# Reading a nanobody interface on a DUF4286 protein

The target is a DUF4286 family protein from Acidocella sp., and the binder is a 116-residue nanobody. Every statement about binding here rests on computed structures and scores, with nothing measured in a lab.

Target sequence: SEEPEMPNTLMLVFTKPLSPELEGEYNEWYSNKHLWDLTGVPGVIAATRYSMAEAFVPPGAPDGPRNYLAIYEIEGDSAEDIQRFWDALIAGIGFGGVDASATLDFSTISVSFAVPITPRVTRG

Starting nanobody: QVQLVESGGGLVQPGGRLRLSCAASGFTFNGISVQWYRQSPGTERELVAAIDSSGSSTDYGDSVKGRFTISRDNAKTTVYLEMNSLKPEDTATYYCSALWRFIVYWGRGTQVTVSS

The two are predicted to dock like this:
Amino acid sequence: SEEPEMPNTLMLVFTKPLSPELEGEYNEWYSNKHLWDLTGVPGVIAATRYSMAEAFVPPGAPDGPRNYLAIYEIEGDSAEDIQRFWDALIAGIGFGGVDASATLDFSTISVSFAVPITPRVTRG
Amino acid sequence: QVQLVESGGGLVQPGGRLRLSCAASGFTFNGISVQWYRQSPGTERELVAAIDSSGSSTDYGDSVKGRFTISRDNAKTTVYLEMNSLKPEDTATYYCSALWRFIVYWGRGTQVTVSS
């Protein structure tokens, strides 16, 4: 038999490129350097990027930004665990602390944390 | 500590010009990009101009292309915004911004008012 494991705590980071002309460079930097650099921060388990595609917008939805979402899976699930991780992140521990990209829109960066409250639910 | 200080705003007539400065301290300025944003009451901040760490790559918001020029002087740790052919629609508080160690820093802003 299988004991269900709780999913990991998440850090959710929404960003977008500074302009359409810079989107390619932004994605190259984020996917091939930045995402990997952040896996060096103590407590990061895994990282994945998602595109908020504009090809489909559900009826009645507000206008959606052309955002990208980076999801980092983080060790621990207490406020203390998250604070410790955040402190390491803003101190540059494990990745050098220098963010060199010229392609990121600084006005729209959003960072939040989500703690799991259920196991992963699947249809058998 | 990281600090960004804007200056050079003021009242100017339509068609006039101004030069804004963004003086930076407290981080490795040569390795970061800087962006100018503006905001009018009741609106979201909008991109005005951006410049990479070397000064060789720039970008502009559509409404200011051809009228505004961004430049930087790394020895003085300062970024400039030359604003020409100013219009009443350019009236706003102008902010410079930099990203350092996962935190976005903003200056306090400088007011630009274009009115006859």

Numbering runs sequentially along each chain, without an antibody scheme. Target residues are always marked as such, and all others belong to the nanobody.

The starting design lies along a target loop running from V98 to I109. S33 and Q35 in CDR1 hydrogen-bond to that loop's backbone, while framework Y37 bonds to target D105 and the backbone of target F106. In CDR3, L99 rests on the loop and F102 reaches a hydrophobic patch including target L38, W86 and L89. Each trial modifies the current lead, the best design so far, and is compared with it.

## CDR3 and CDR1 along the target loop

What do S97M and V104I do together? Both CDR3 residues graze target F106, and V104 also brushes target I109.

Prediction: Binding is greatly reduced, and the pair is dropped. The model finds no reliable placement for the nanobody. Extra bulk may crowd the loop, though neither mutation can be blamed alone.

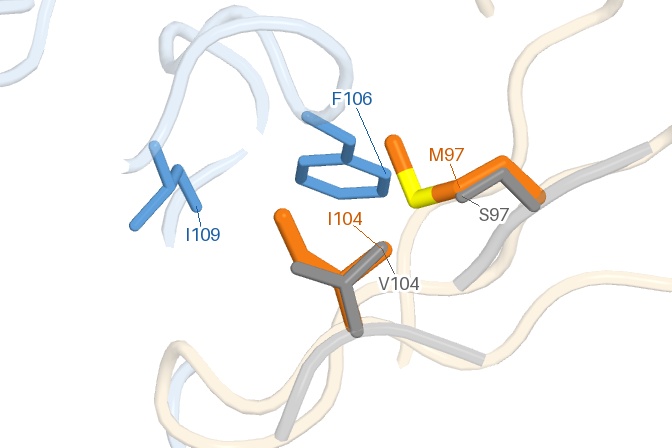
S97M and V104I overlaid on the earlier pose near target F106 and I109, with old side chains gray, new ones orange and target residues blue. Dashes in these pictures mark polar contacts in a single prediction; the text counts only contacts that most of the models share.

What about F27L, at a CDR1 position with no consistent target contact?

Prediction: Binding is improved, and this becomes the current lead. Leucine makes no lasting contact either, so the interface does not explain the gain.

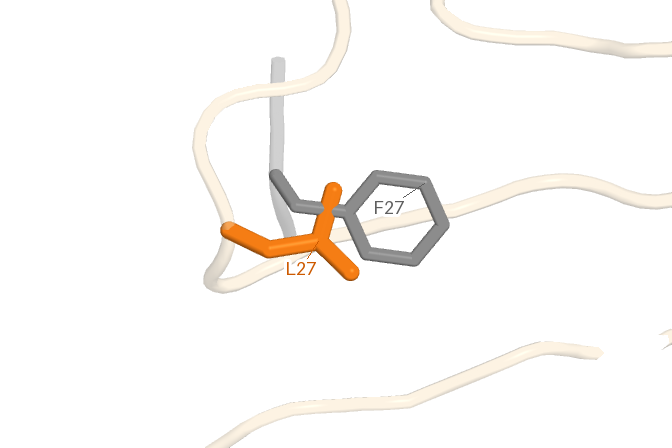
F27L, with no target residue near enough to draw.

How does the pair S33P and W100P fare? In the current lead, S33 bonds to the backbone of target A100 and touches target A102, while W100 in CDR3 has no stable partner.

Prediction: The variant is superior by the score, and both prolines stay. P33 gives up the bond but keeps target A102, P100 skims target D99 and A100, and Q35 gains a bond to the backbone of target A102. Proline restricts backbone motion, so either or both may steady the binding loops.

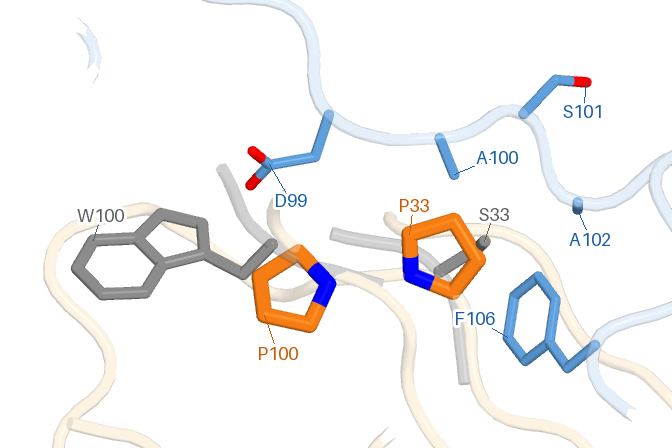
S33P and W100P beside target D99 through A102 and F106.

What follows from L99A with V104P? Both CDR3 residues lean on target F106 and I109, and L99 also meets target A100.

Prediction: The pair is computed to be favorable and is carried forward. A99 retains target F106, P104 retains target I109, and R101 gains bonds to the backbone of target L89 and D99. Compact side chains may let CDR3 settle better, but the credit cannot be divided.

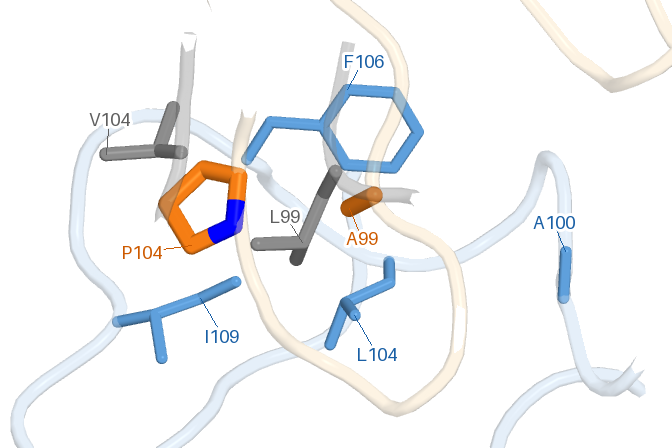
L99A and V104P near target A100, L104, F106 and I109.

## The CDR3 tip and the target helices

What happens with F102N? The phenylalanine sits against target M11, V13, H34, L38, L89 and V111.

Prediction: Binding is improved, and N102 joins the current lead. It contacts target W29 and H34 and hydrogen-bonds to the histidine, while Q35 regains a bond to the backbone of target F106. A well-placed polar partner for that histidine seems to be worth more than broad hydrophobic contact.

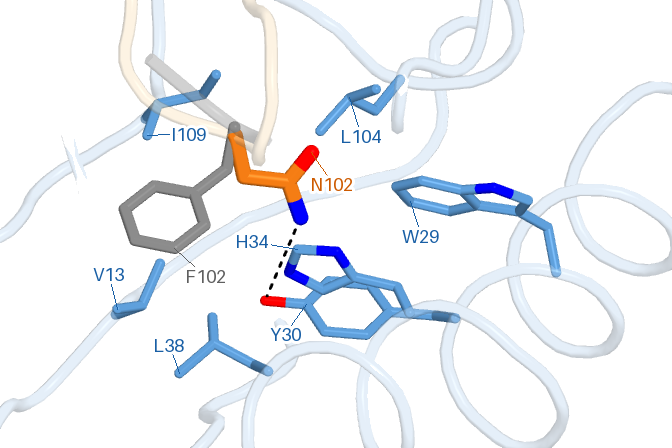
F102N among target residues including W29, Y30, H34 and L38.

## Side chains facing the loop and its flanks

How do I32L and P33I compare with the current lead? In CDR1, I32 touches target V98, and P33 lies against target A100, S101 and A102.

Prediction: They are inferior by the score and are not kept. I33 adds target F106, but L32 loosens its hold on target V98 and Q35 loses its bond to target F106. CDR1 may be shifting along the loop.

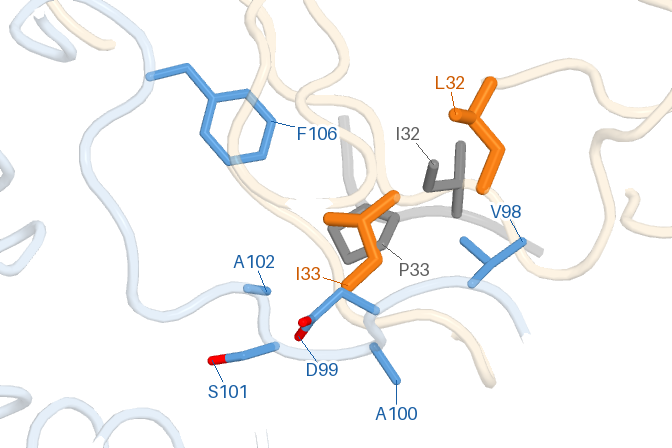
I32L and P33I facing target V98 through A102 and F106.

What comes of Q35V with P104W? Q35 bonds to the backbone of target L104 and F106, and P104 rests on target I109.

Prediction: The combination is strongly unfavorable and is discarded, with no dependable complex emerging. Valine cannot make glutamine's side-chain bonds, and tryptophan is far larger than proline, so either could be responsible.

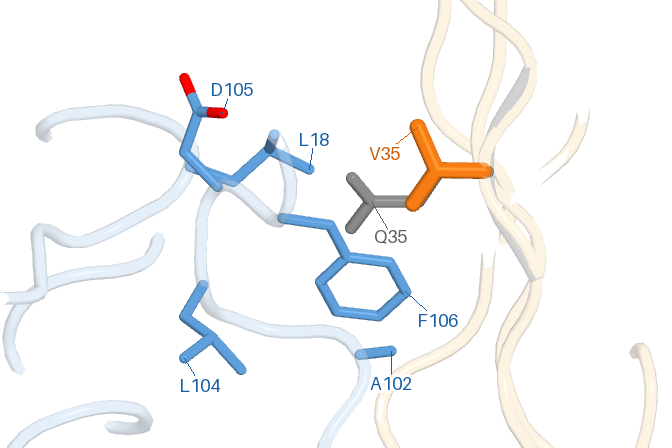
Q35V superimposed on the earlier pose, near target L18, A102, L104, D105 and F106.

What does R101S do? This CDR3 arginine bonds to the backbone of target L89 and I90, touches target G92 and F95, and pairs backbone to backbone with target D99.

Prediction: Binding is essentially unchanged, and the current lead keeps R101. Serine preserves only the backbone pairing, which suggests that the arginine's many side-chain contacts add little overall.

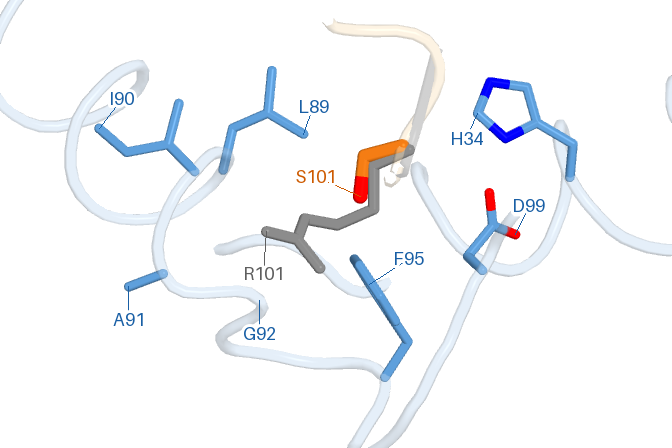
R101S near target L89 through G92, F95 and D99.

## The rim of the interface

What is the effect of T28Y, where a CDR1 threonine just brushes target V98?

Prediction: The score is about level, so the mutation is not adopted. Tyrosine makes fuller contact with target V98, but extra coverage at this edge appears to count for little.

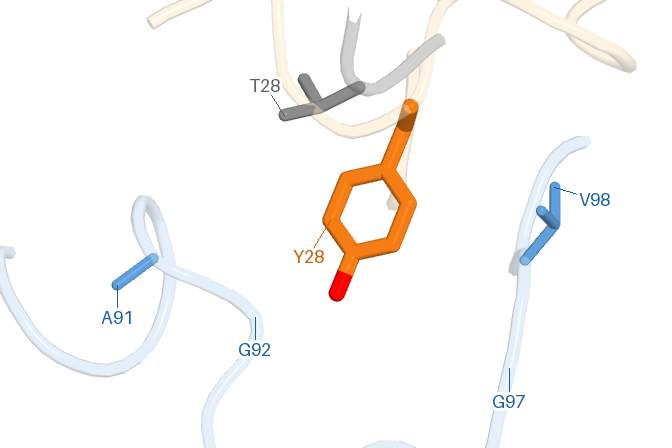
T28Y near target A91, G92, G97 and V98.

And D59S? In the current lead, this CDR2 aspartate lightly touches target L18 and L22.

Prediction: Binding is unchanged, and D59 remains. Serine keeps a faint contact with target L18, consistent with a peripheral position.

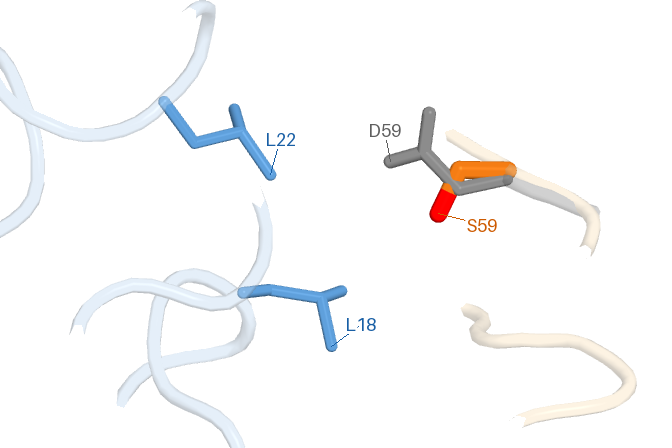
D59S beside target L18 and L22.

How does V34I fare, at a CDR1 residue that grazes target F106?

Prediction: There is no appreciable difference, and V34 stays. Isoleucine has no consistent target contact, so the original touch was probably incidental.

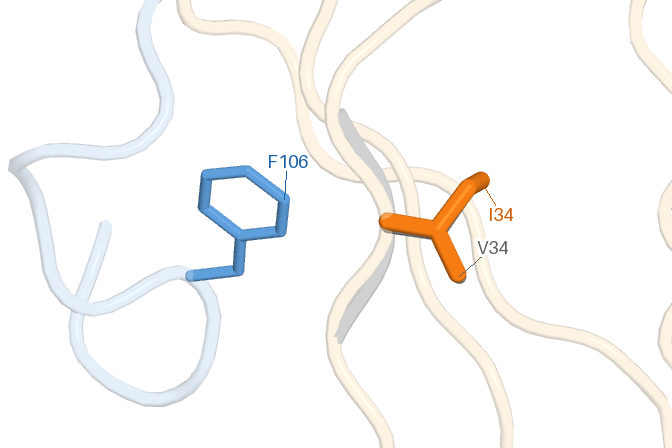
V34I near target F106.

## The base of CDR3 and neighboring CDR1

What about Y105D? This CDR3 tyrosine makes only marginal contact with target I90.

Prediction: Binding is sharply reduced, the model cannot settle on a pose, and the mutation is dropped. So light a contact does not explain the loss. The ring may support CDR3 itself, or a charge may be unwelcome here.

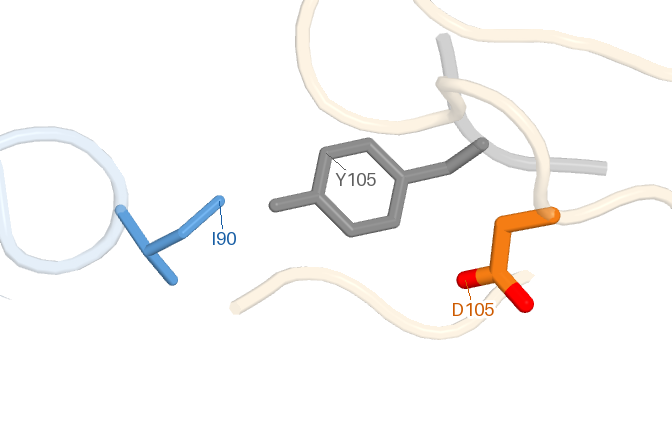
Y105D placed on the earlier pose beside target I90.

What does P104R do where proline meets target I109?

Prediction: It is far inferior by the score and is set aside. No trustworthy arrangement appears, probably because a long, charged side chain fits poorly against this hydrophobic part of the loop.

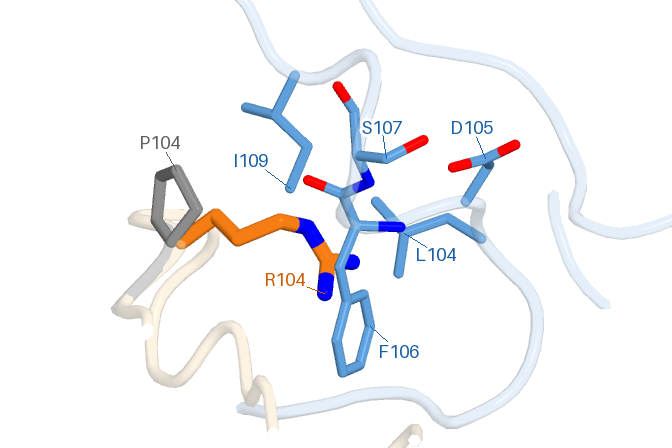
P104R overlaid on the earlier pose near target L104 through S107 and I109.

How do Q35F and A98Y fare together? Q35 supplies bonds to the backbone of target L104 and F106, while A98 in CDR3 skims target F106.

Prediction: The pair is computed to be highly unfavorable and goes no further. The binding position becomes uncertain. Lost hydrogen bonds, crowding by the new rings, or both could account for that.

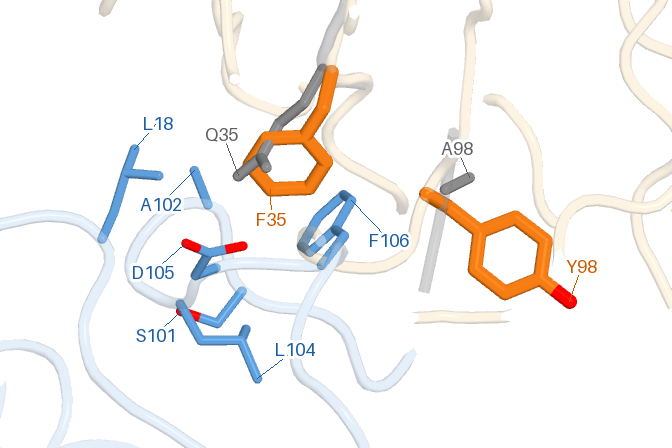
Q35F and A98Y on the earlier pose, with target residues including A102, L104 and F106.

What follows from S97Y with R101Y? S97 lies against target F106, and R101 bridges target L89, I90, F95 and D99.

Prediction: Binding is greatly reduced, with no credible pose, and neither is kept. Since serine is tolerated at 101, added bulk at one or both sites is a likelier cause than losing arginine.

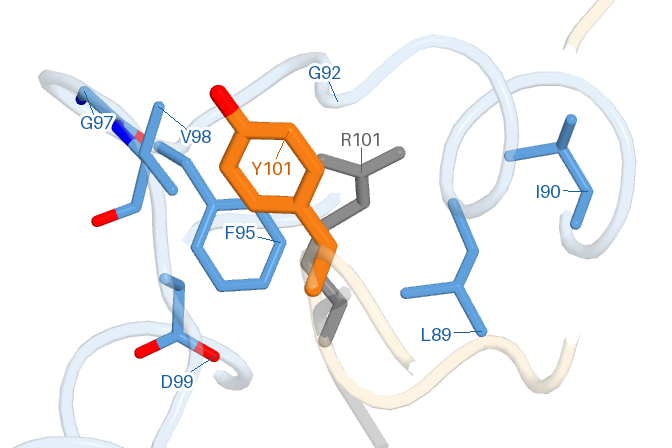
R101Y on the earlier pose, among target residues including L89, I90, F95 and D99.

What does P33I do alone, replacing the proline against target A100, S101 and A102?

Prediction: It is inferior by the score, so P33 stays. Isoleucine again reaches target F106, but Q35 loses its bond there, I32 leaves target V98, and R101 loses its backbone pairing with target D99. The larger residue seems to displace its neighbors, and it suffices for a loss without I32L.

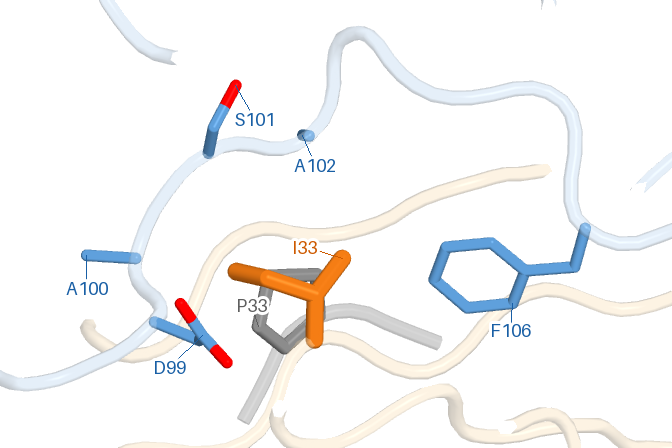
P33I facing target D99 through A102 and F106.

And P104A, at the proline touching target I109?

Prediction: Binding is about unchanged, and the current lead stands. Alanine brushes target F106 and I109, while Y37 gains contact with target F106. Small size may matter more here than proline's rigidity.

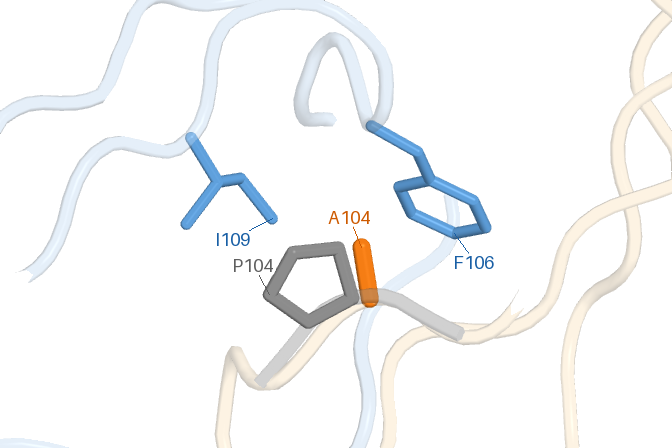
P104A beside target F106 and I109.

How does P33Q compare with proline's contact across target A100, S101 and A102?

Prediction: The mutation is unfavorable and is not retained. Glutamine bonds to the backbone of target S101, yet I32, Q35 and R101 lose the same interactions as with isoleucine. A new bond apparently cannot offset that disturbance.

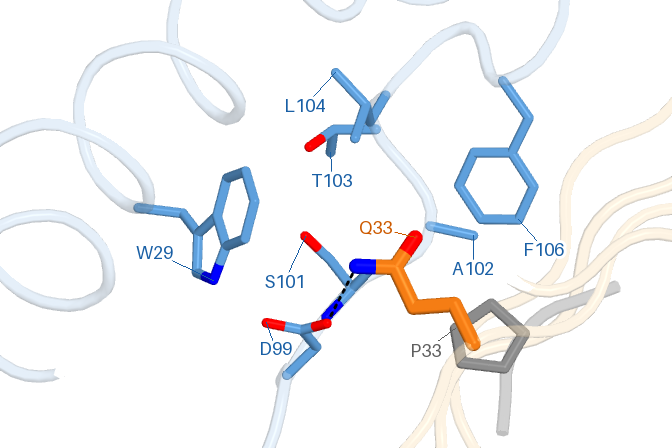
P33Q near target residues including D99, S101, A102 and F106.

What do A99E and Y105F do together? A99 touches target F106, and Y105 grazes target I90.

Prediction: Binding is markedly reduced, and the pair is rejected. E99 bonds to the backbone of target S101 but sits among hydrophobic target L104, F106 and I109, while F105 has no regular contact. Burying a charge is a plausible cost, although the missing tyrosine hydroxyl could contribute.

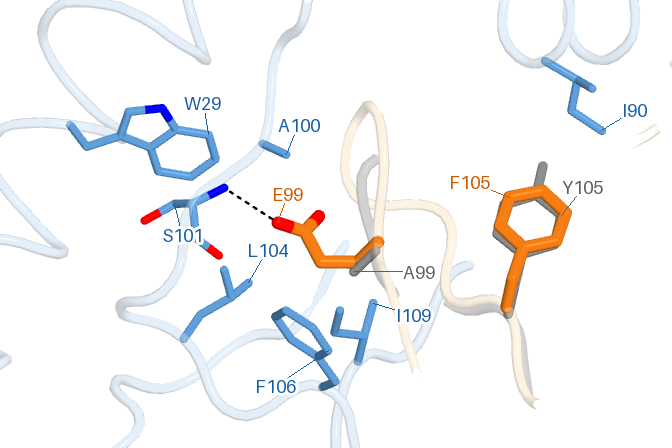
A99E and Y105F with target residues including I90, S101, L104, F106 and I109.

## The whole interface

The best design comes from trial 5 and carries F27L, S33P, L99A, W100P, F102N and V104P. It is far superior to the start by the score, with a confidently modelled interface.

Final nanobody: QVQLVESGGGLVQPGGRLRLSCAASGLTFNGIPVQWYRQSPGTERELVAAIDSSGSSTDYGDSVKGRFTISRDNAKTTVYLEMNSLKPEDTATYYCSAAPRNIPYWGRGTQVTVSS

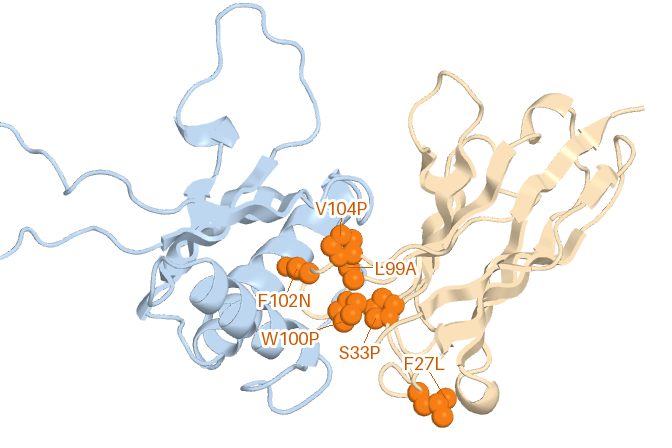
The final complex, with the target pale blue, the nanobody pale orange and mutated side chains as orange spheres.

The predictions favor a close fit to the target loop around F106. Q35 and Y37 provide hydrogen bonds to its backbone, though Q35 is only ever replaced alongside another mutation and Y37 is untested. Proline is preferred over isoleucine or glutamine at 33, and compact residues suit 97, 99 and 104. Toward the helices, the model favors asparagine at 102 to bond with target H34, while the untested I103 covers target W86, L89 and I90. Position 101 pairs with target D99 through its backbone and accepts arginine or serine.

The predictions argue against arginine at 104, aspartate at 105 and, less certainly because those mutations come in pairs, bulk or charge at 97 through 99. Extra contacts alone do not reliably improve predicted binding to this target, especially when they disturb neighboring interactions.